Varying a nanobody against a Mucilaginibacter gamma-glutamylcyclotransferase family protein

Target sequence: MAYLFVYGTLLNDIGHQIVGSIAAKMQLGDHGQTSGALYDLGEYPALVETGNNADTVKGEVYIVTDAQMVFDILDEYEGVNDSPALYSRELKPVTLSGGQVVDCWVYVYQQPIEEHHLKIQGGDYITHRNSNINGI

Starting nanobody sequence: QVQLVESGGGLVQAGGSLRLSCAASGSTSGLRAMGWYRQAPGKQRDFLAVILSGGTTKYADSVKGRFTISRDNAKNTAYLQMNSLKVEDTAVYYCAARDTFLADSDYWGQGTQVTVSS

Computed backbone of the complex, before any changes:
């Protein structure tokens, strides 16, 4: 049994269908937060390690029952084995809603952040995205 | 902005074959997933197949063995080879694509009509 921390969205149809068979191997367990800086890359979020705990990223913790199958697919999807890698899959401490700390797998962005990429204050991609949809 | 353009649709007799193409253009840094859906009149849009940039595929059970998805990463183009076509395969076929698993939305094409006559 493994844990996956997701700081983006799982709502869209093709994304869910692409991982649809592995979705039966993923169950939402809790909400949580982990260290890192969150950026908006225009179409998807990127968590970047900063080497300090000043910034946090909010997300959801999923329980993964078939880790090899799930991560084999997600690692390909996220370019973990690309050269250079798009993301790396790293084990990070995540603080759950009740205060417990568990080690979760997290996709951490490995490419340079560029000047036009916006830092998401508060590390909450869902709130950031909702503000952009409303045009505020 | 990414744009998806489907081609290769048309009229075909039952038992025949057709190959659809989906070309992606615009500000693509590499689409991690490309796939196909279809929608018949009065029905929900149905998933058919998806392919990841590394070549991993998934198929709906209804088309396994008859349909084959492939892609050319250098051209940002996906293909759907459809064999042994049946009248019930008549639908508008849509290409869809996504940057990463973490993305908040999909790109969709305008669709191409496939009509299978008996």
């Amino acid at each position: 049994m493994a844990y996956l921390f997701v700081y983006g969205t799982l709502l869209n149809d093709i994304g869910h269908q692409i991982v649809g068979s592995i979705a039966a191997k993923m169950q939402l367990g809790d909400h949580g937060q982990t260290s890192g800086a969150l950026y908006d890359l225009g179409e998807y979020p990127a968590l970047v390690e900063t080497g300090n705990n000043a910034d946090t990223v909010k997300g959801e913790v999923y329980i993964v029952t078939d880790a090899q199958m799930v991560f084999d697919i997600l690692d390909e999807y996220e370019g973990v084995n690309d050269s250079p890698a798009l993301y790396s899959r790293e084990l990070k401490p995540v603080t759950l809603s009740g205060g417990q700390v568990v080690d979760c797998w997290v996709y951490v962005y490995q490419q340079p952040i560029e000047e036009h990429h916006l830092k998401i204050q508060g590390g909450d991609y869902i709130t950031h995205r909702n503000s952009n949809i409303n045009g505020i | 902005q990414v744009q998806l353009v489907e081609s290769g649709g048309g009229l075909v007799q039952a038992g025949g074959s057709l190959r659809l193409s989906c070309a992606a253009s615009g500000s693509t840094s590499g689409l991690r997933a490309m796939g196909w859906y279809r929608q018949a009149p009065g029905k929900q849009r149905d998933f058919l197949a998806v392919i990841l940039s590394g070549g991993t595929t998934k198929y709906a059970d209804s088309v396994k063995g008859r349909f084959t998805i492939s892609r050319d990463n250098a051209k940002n183009t996906a293909y759907l080879q459809m064999n042994s076509l049946k009248v019930e395969d008549t639908a508008v076929y849509y290409c869809a694509a996504r940057d990463t698993f973490l993305a908040d939305s999909d790109y969709w094409g305008q669709g191409t009509q496939v009509t299978v006559s008996s």

The site on the target was a cleft lined by Tyr7, Gly8, Leu10, Pro45 and Tyr87, flanked by helices carrying Ile14 and Ile18, Glu76 to Glu78, and Tyr125 and Arg129. The binder's CDR3 reached into the cleft, while its CDR1 and CDR2 lay against the target's Glu76 and Tyr77. Numbering is sequential along each chain and follows no antibody scheme.

All structures and effects on binding here were computed, not measured. Each variant was made from the best design so far, called the reference, and compared with it.

Gly55Pro + Leu102Ala changed a CDR2 glycine whose backbone hydrogen-bonded to target Glu76 and a CDR3 leucine resting against target Tyr7, Gly8, Pro45 and Tyr87. The variant was predicted to engage the target far less strongly than the reference, and could not be placed reliably. Proline lacks a backbone NH and alanine would leave the cleft underfilled, so either could have been responsible.

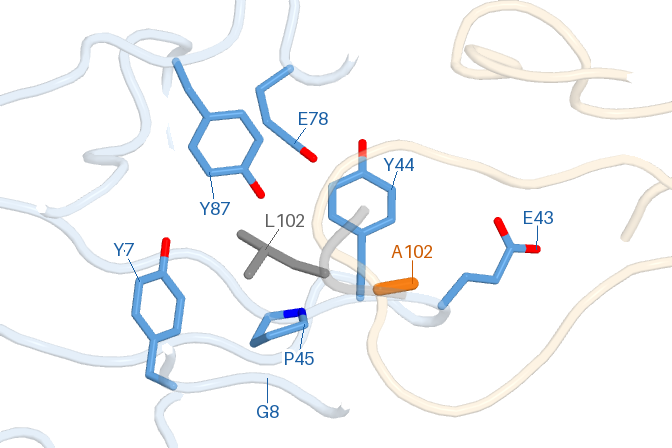
Leu102Ala laid onto the reference pose near target Tyr7, Pro45 and Tyr87, with the old side chain gray, the new one orange and target residues blue. The close-ups each come from a single predicted structure, whose polar contacts are dashed; the text follows the consensus of the predictions, so the two can differ.

Asp99His + Asp104Tyr replaced two CDR3 acids. Asp99 lay against target Tyr44, near the like charge of Glu43, while Asp104 had a salt bridge to target Arg129 and hydrogen bonds to Glu43 and Tyr125. Following these changes, the complex showed improved predicted binding and became the reference. His99 packed against target Glu43 and Tyr44, and Tyr104 lay along Tyr125 and Arg129 and hydrogen-bonded to Asn130. Relieved repulsion and broader packing probably outweighed the lost salt bridge.

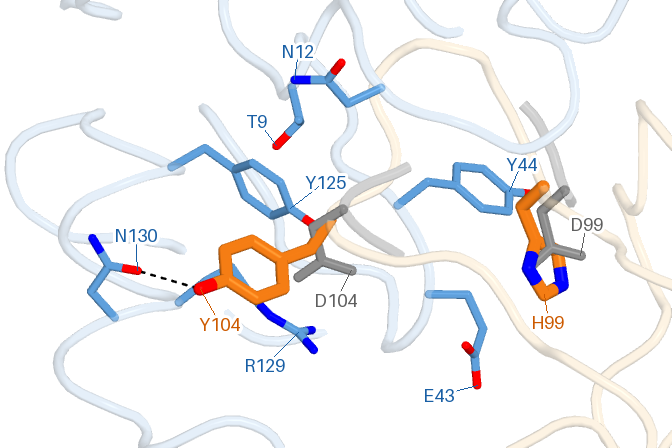
Asp99His and Asp104Tyr with target Glu43, Tyr44, Tyr125, Arg129 and Asn130.

Gly30Arg + Arg32Gln altered CDR1, where Gly30 only grazed target Tyr44, and Arg32 paired with target Asp82 and bonded to the backbone of Glu76 and Tyr77. Next to the reference, the variant was predicted to bind better, and it was carried forward. Arg30 took over the salt bridge and also reached the target's Pro84 backbone and Leu86. Gln32 still hydrogen-bonded to target Glu76 and Asp82, so the pair seems to have extended the interface at little cost.

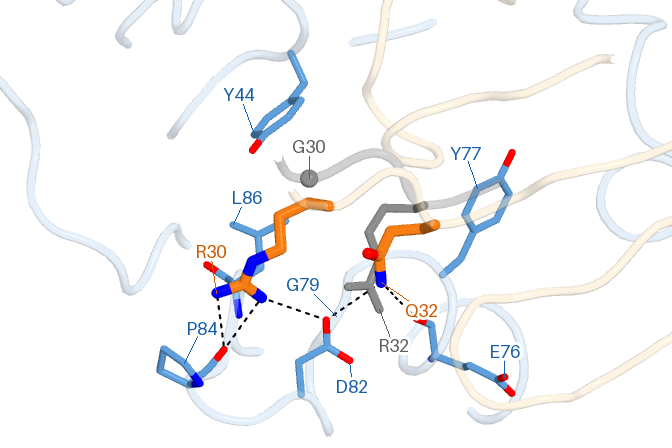
Gly30Arg and Arg32Gln with target Glu76, Tyr77, Asp82, Pro84 and Leu86.

Arg30Lys + Gly54Lys changed that new arginine and a CDR2 glycine whose backbone bonded to target Glu76. Predicted affinity was far lower than the reference's. Both lysines formed salt bridges with target Asp82, but the binder lost the hydrogen bonds from position 30 to Pro84 and from Gln32 to Asp82. Positive charge alone apparently could not substitute for the network around arginine's guanidinium group.

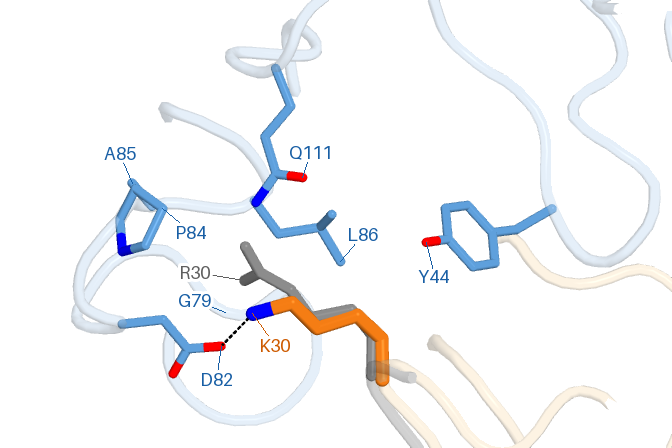
Arg30Lys with target Asp82, Pro84 and Leu86.

Arg98Lys + Asp106Ala changed a CDR3 arginine that hydrogen-bonded to target Thr9 and touched Tyr77, and an aspartate at the fringe of target Asp13 and Gly15. The prediction flagged an affinity gain, and this became the reference. Lys98 made only glancing contacts, Ala106 settled against target Ile14, and binder Tyr104 gained a backbone hydrogen bond to target Tyr125. Removing an acid near target Asp13 may have helped, but the contacts did not explain any benefit from lysine.

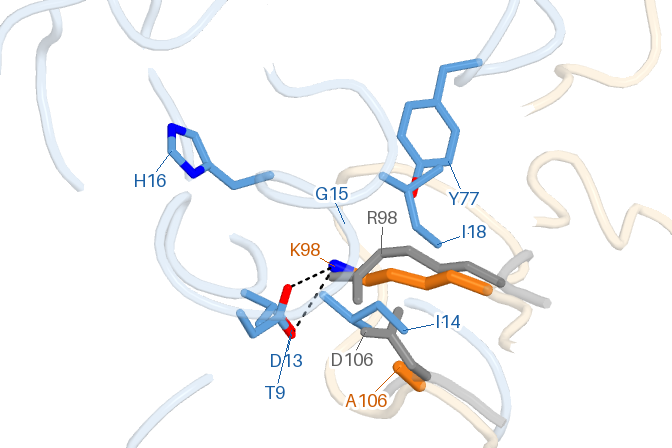
Arg98Lys and Asp106Ala with target Thr9, Asp13, Ile14 and Tyr77.

Thr56Val + Thr100Tyr replaced a CDR2 threonine that bonded to target Glu76 through both backbone and side chain, and a CDR3 threonine lying against target Tyr44. Computed affinity turned out far lower, with no dependable model of the complex. Valine lacks the hydroxyl that served the glutamate, and tyrosine may have fitted poorly at position 100.

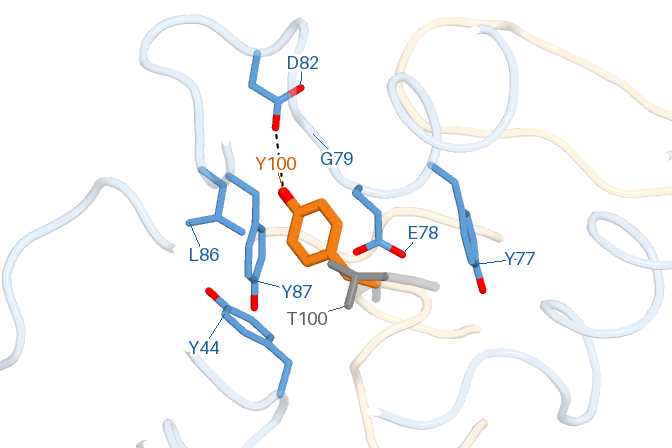
Thr100Tyr with target Tyr44, Glu78, Leu86 and Tyr87.

Ser27Trp + Leu52Ala changed a CDR1 serine touching target Glu43 and a CDR2 leucine packed against target Glu76 and Tyr77. The variant was predicted to engage the target much less strongly, and its position was uncertain. Alanine would give up the leucine's cover of that helix, though the bulky tryptophan could also have interfered.

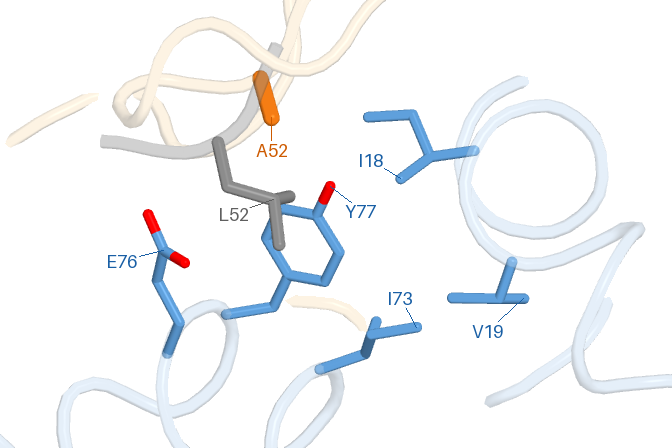
Leu52Ala with target Ile18, Glu76 and Tyr77.

Gly54Leu + Leu102Arg changed the glycine beside target Glu76 and the leucine in the cleft, whose backbone by then bonded to target Thr9 and Glu78. The complex showed impaired binding in the prediction. Leu54 kept its backbone bond and touched target Asn81. Arg102 hydrogen-bonded to target Tyr7 and paired with Glu78, but lost both backbone bonds and the Pro45 contact. The salt bridge probably did not repay burying a charge and shifting the loop.

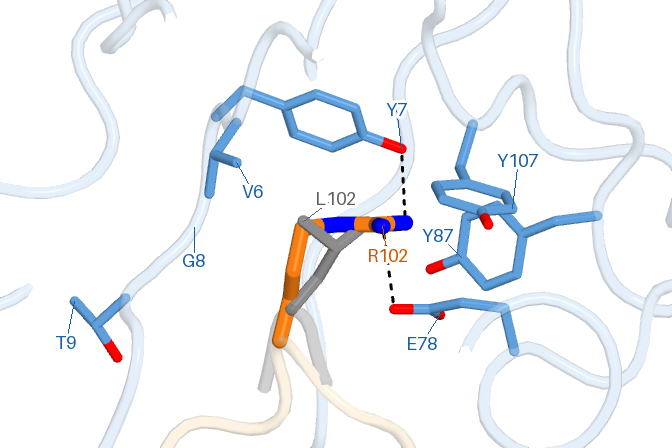
Leu102Arg with target Tyr7, Thr9, Glu78 and Tyr87.

Ser53His + Thr100Leu replaced a CDR2 serine that brushed target Glu76 and Asp82, and the threonine against target Tyr44. Next to the reference, the variant was expected to bind far worse. His53 remained peripheral, while Leu100 added contacts with target Glu78, Leu86 and Tyr87. However, binder Arg30 and Gln32 lost their hydrogen bonds to target Pro84, Glu76 and Asp82, suggesting that the added bulk had disturbed CDR1.

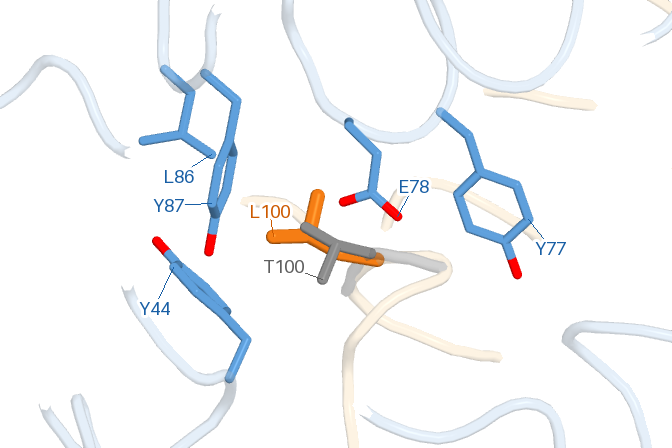
Thr100Leu with target Tyr44, Glu78, Leu86 and Tyr87.

Arg30Leu + Thr100Asn changed the same threonine and the arginine that held target Asp82, Pro84 and Leu86. Modelled affinity was lower than the reference's. Asn100 touched target Tyr44, Glu78 and Leu86, but Leu30 hardly reached Asp82, and binder Gln32 lost its bond to target Glu76. The missing salt bridge was a likely cost.

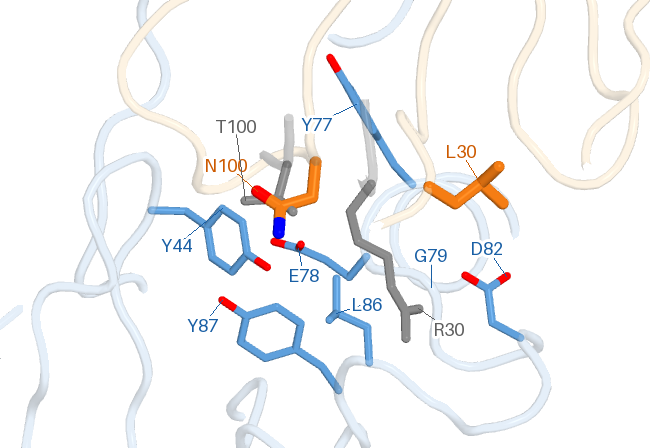
Arg30Leu and Thr100Asn with target Tyr44, Glu78, Asp82 and Leu86.

Arg30Asn + Thr100Asp again replaced the binder's partners for target Asp82 and Tyr44. The prediction flagged a large affinity loss and gave no trustworthy pose. Asparagine cannot form the salt bridge, and aspartate would add negative charge near target Glu78, perhaps compounding that loss.

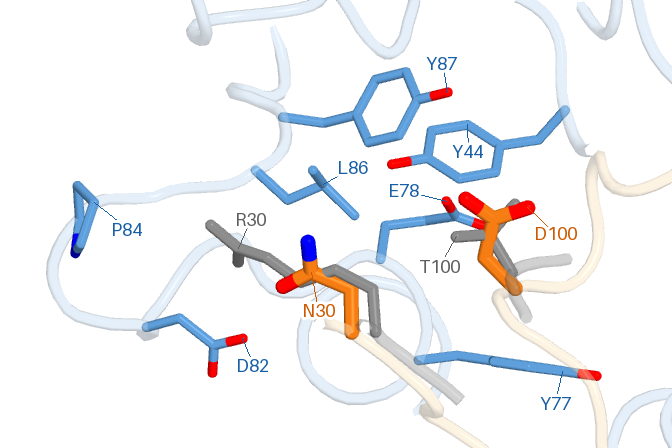
Arg30Asn and Thr100Asp with target Tyr44, Glu78, Asp82 and Pro84.

Tyr104Glu + Ala106Asp put acids in place of the tyrosine along target Tyr125, Arg129 and Asn130 and the alanine against target Ile14. Predicted affinity turned out lower. Glu104 paired with target Arg129 and bonded to Thr9, but gave up Tyr125 and Asn130. Asp106 made hydrogen bonds around target Asn12 while sitting close to the like charge of Asp13. This fitted the earlier gains when acids were removed from both positions.

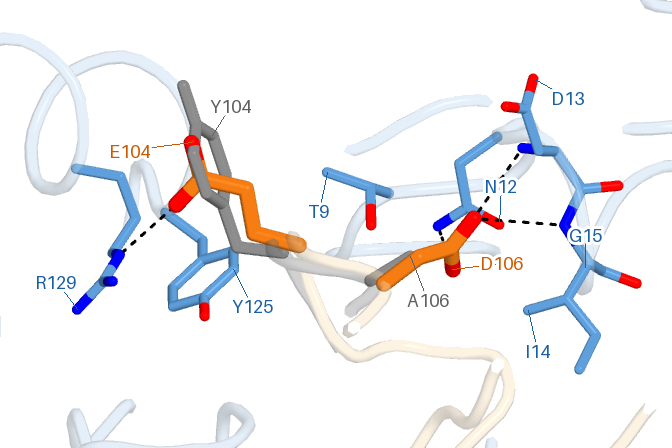
Tyr104Glu and Ala106Asp with target Thr9, Asn12, Asp13, Tyr125 and Arg129.

Phe101Met + Ser105Glu changed a CDR3 phenylalanine packed against target Leu74, Tyr77 and Glu78, and a serine just within reach of target Arg129. The variant was predicted to engage the target more strongly and became the reference. Met101 kept those contacts and extended to the target's Leu10, Val19 and Tyr107, its flexible chain perhaps fitting the pocket better than a ring. Glu105 supplied a salt bridge to target Arg129 without sacrificing binder Tyr104.

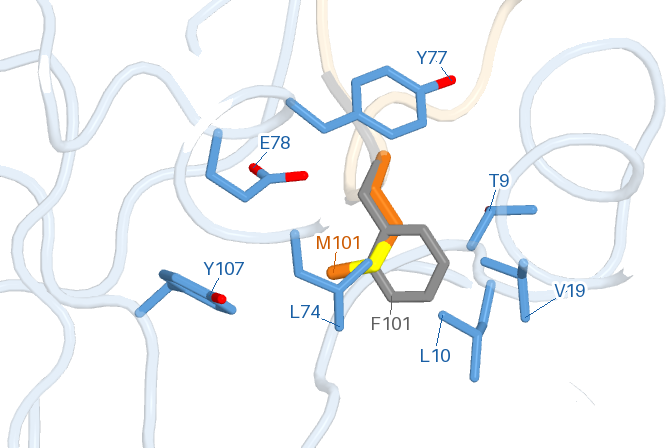
Phe101Met with target Leu10, Val19, Leu74, Tyr77 and Tyr107.

Leu102Tyr + Tyr104Leu exchanged the leucine in the cleft with the tyrosine lying along the target helix from Tyr125 to Ile133. The complex showed greatly impaired predicted binding. Tyr102 reached target Val6 but lost the backbone bonds to Thr9 and Glu78. Leu104 no longer met target Asn130 or Ile133, and binder Glu105 lost its salt bridge. The ring may have unseated CDR3 from the cleft, while leucine covered less of the helix.

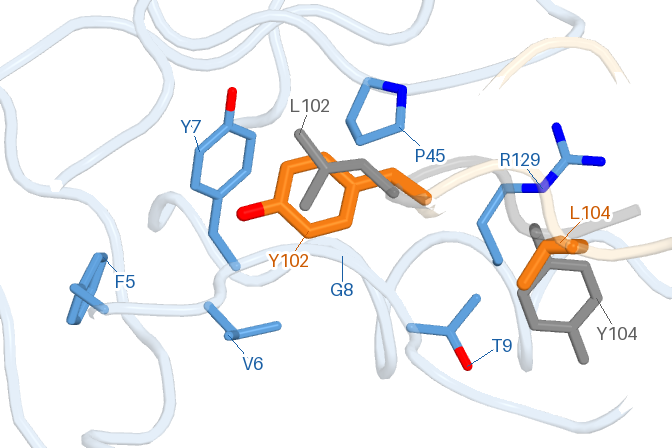
Leu102Tyr and Tyr104Leu with target Val6, Tyr7, Thr9, Pro45 and Arg129.

Met101Arg + Leu102Phe replaced the methionine in the target's Leu10, Val19 and Leu74 pocket and the neighbouring leucine against target Tyr7 and Pro45. Next to the reference, the variant was predicted to bind far worse. Arg101 paired with target Glu78 and Phe102 packed widely, but binder Tyr104 lost its hydrogen bonds to target Tyr125 and Asn130. A charge among nonpolar residues and an oversized ring probably outweighed the new contacts.

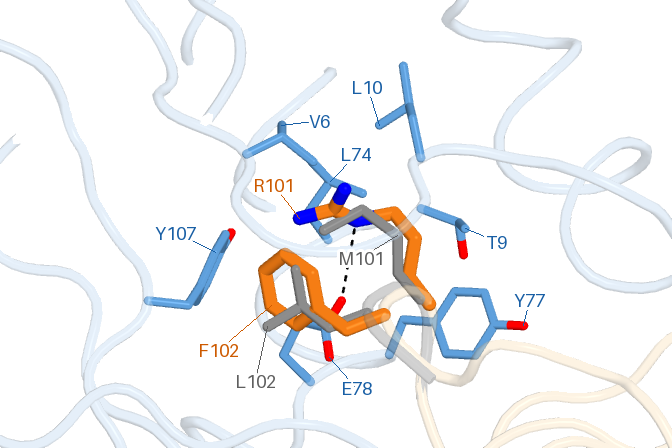
Met101Arg and Leu102Phe with target Val6, Leu10, Leu74, Glu78 and Tyr107.

Ala103Pro + Glu105Pro changed a CDR3 alanine touching target Tyr44 and the glutamate paired with target Arg129. Computed affinity was far below the reference's, and no reliable pose emerged. The prolines probably distorted the loop, besides removing the salt bridge.

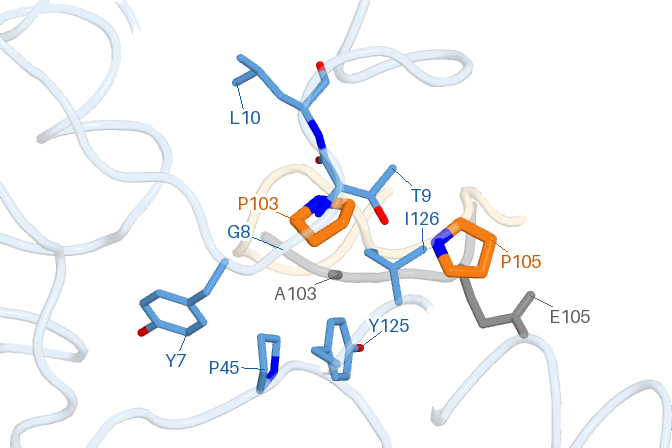
Ala103Pro and Glu105Pro laid onto the reference pose near target Thr9, Pro45 and Tyr125.

The best design overall carried Gly30Arg + Arg32Gln + Arg98Lys + Asp99His + Phe101Met + Asp104Tyr + Ser105Glu + Asp106Ala. It was predicted to bind far better than the start, with a confidently modelled interface.

Final nanobody sequence: QVQLVESGGGLVQAGGSLRLSCAASGSTSRLQAMGWYRQAPGKQRDFLAVILSGGTTKYADSVKGRFTISRDNAKNTAYLQMNSLKVEDTAVYYCAAKHTMLAYEAYWGQGTQVTVSS

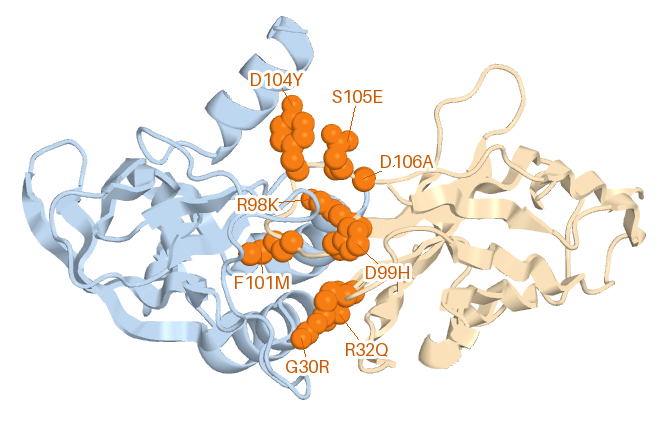
The whole final complex, with the target pale blue, the binder pale orange and side chains that differ from the start as orange spheres.

Because the changes came in pairs, the preference at any one position is an inference. At the centre, the predictions favor flexible or branched nonpolar side chains: binder Met101 in the Leu10, Val19 and Leu74 pocket of the target, and binder Leu102 in the cleft, with its backbone bonded to target Thr9 and Glu78. Around these, they favor binder Tyr104 along the target's Tyr125 helix, Glu105 facing target Arg129, and Arg30 with Gln32 at target Asp82. Binder Leu52, Gly54, Gly55 and Thr56 are best left to hold target Glu76 and Tyr77, and the small Thr100 to sit against target Tyr44.

The predictions argue against acids at binder positions 99 and 106, near target Glu43 and Asp13, against arginine at 101 or 102, against shrinking Leu102 or giving it a ring, and against prolines in the contacting loops. Extra contacts or salt bridges did not ensure a predicted gain, particularly when they came at the expense of the hydrogen bonds seating CDR1 and CDR3.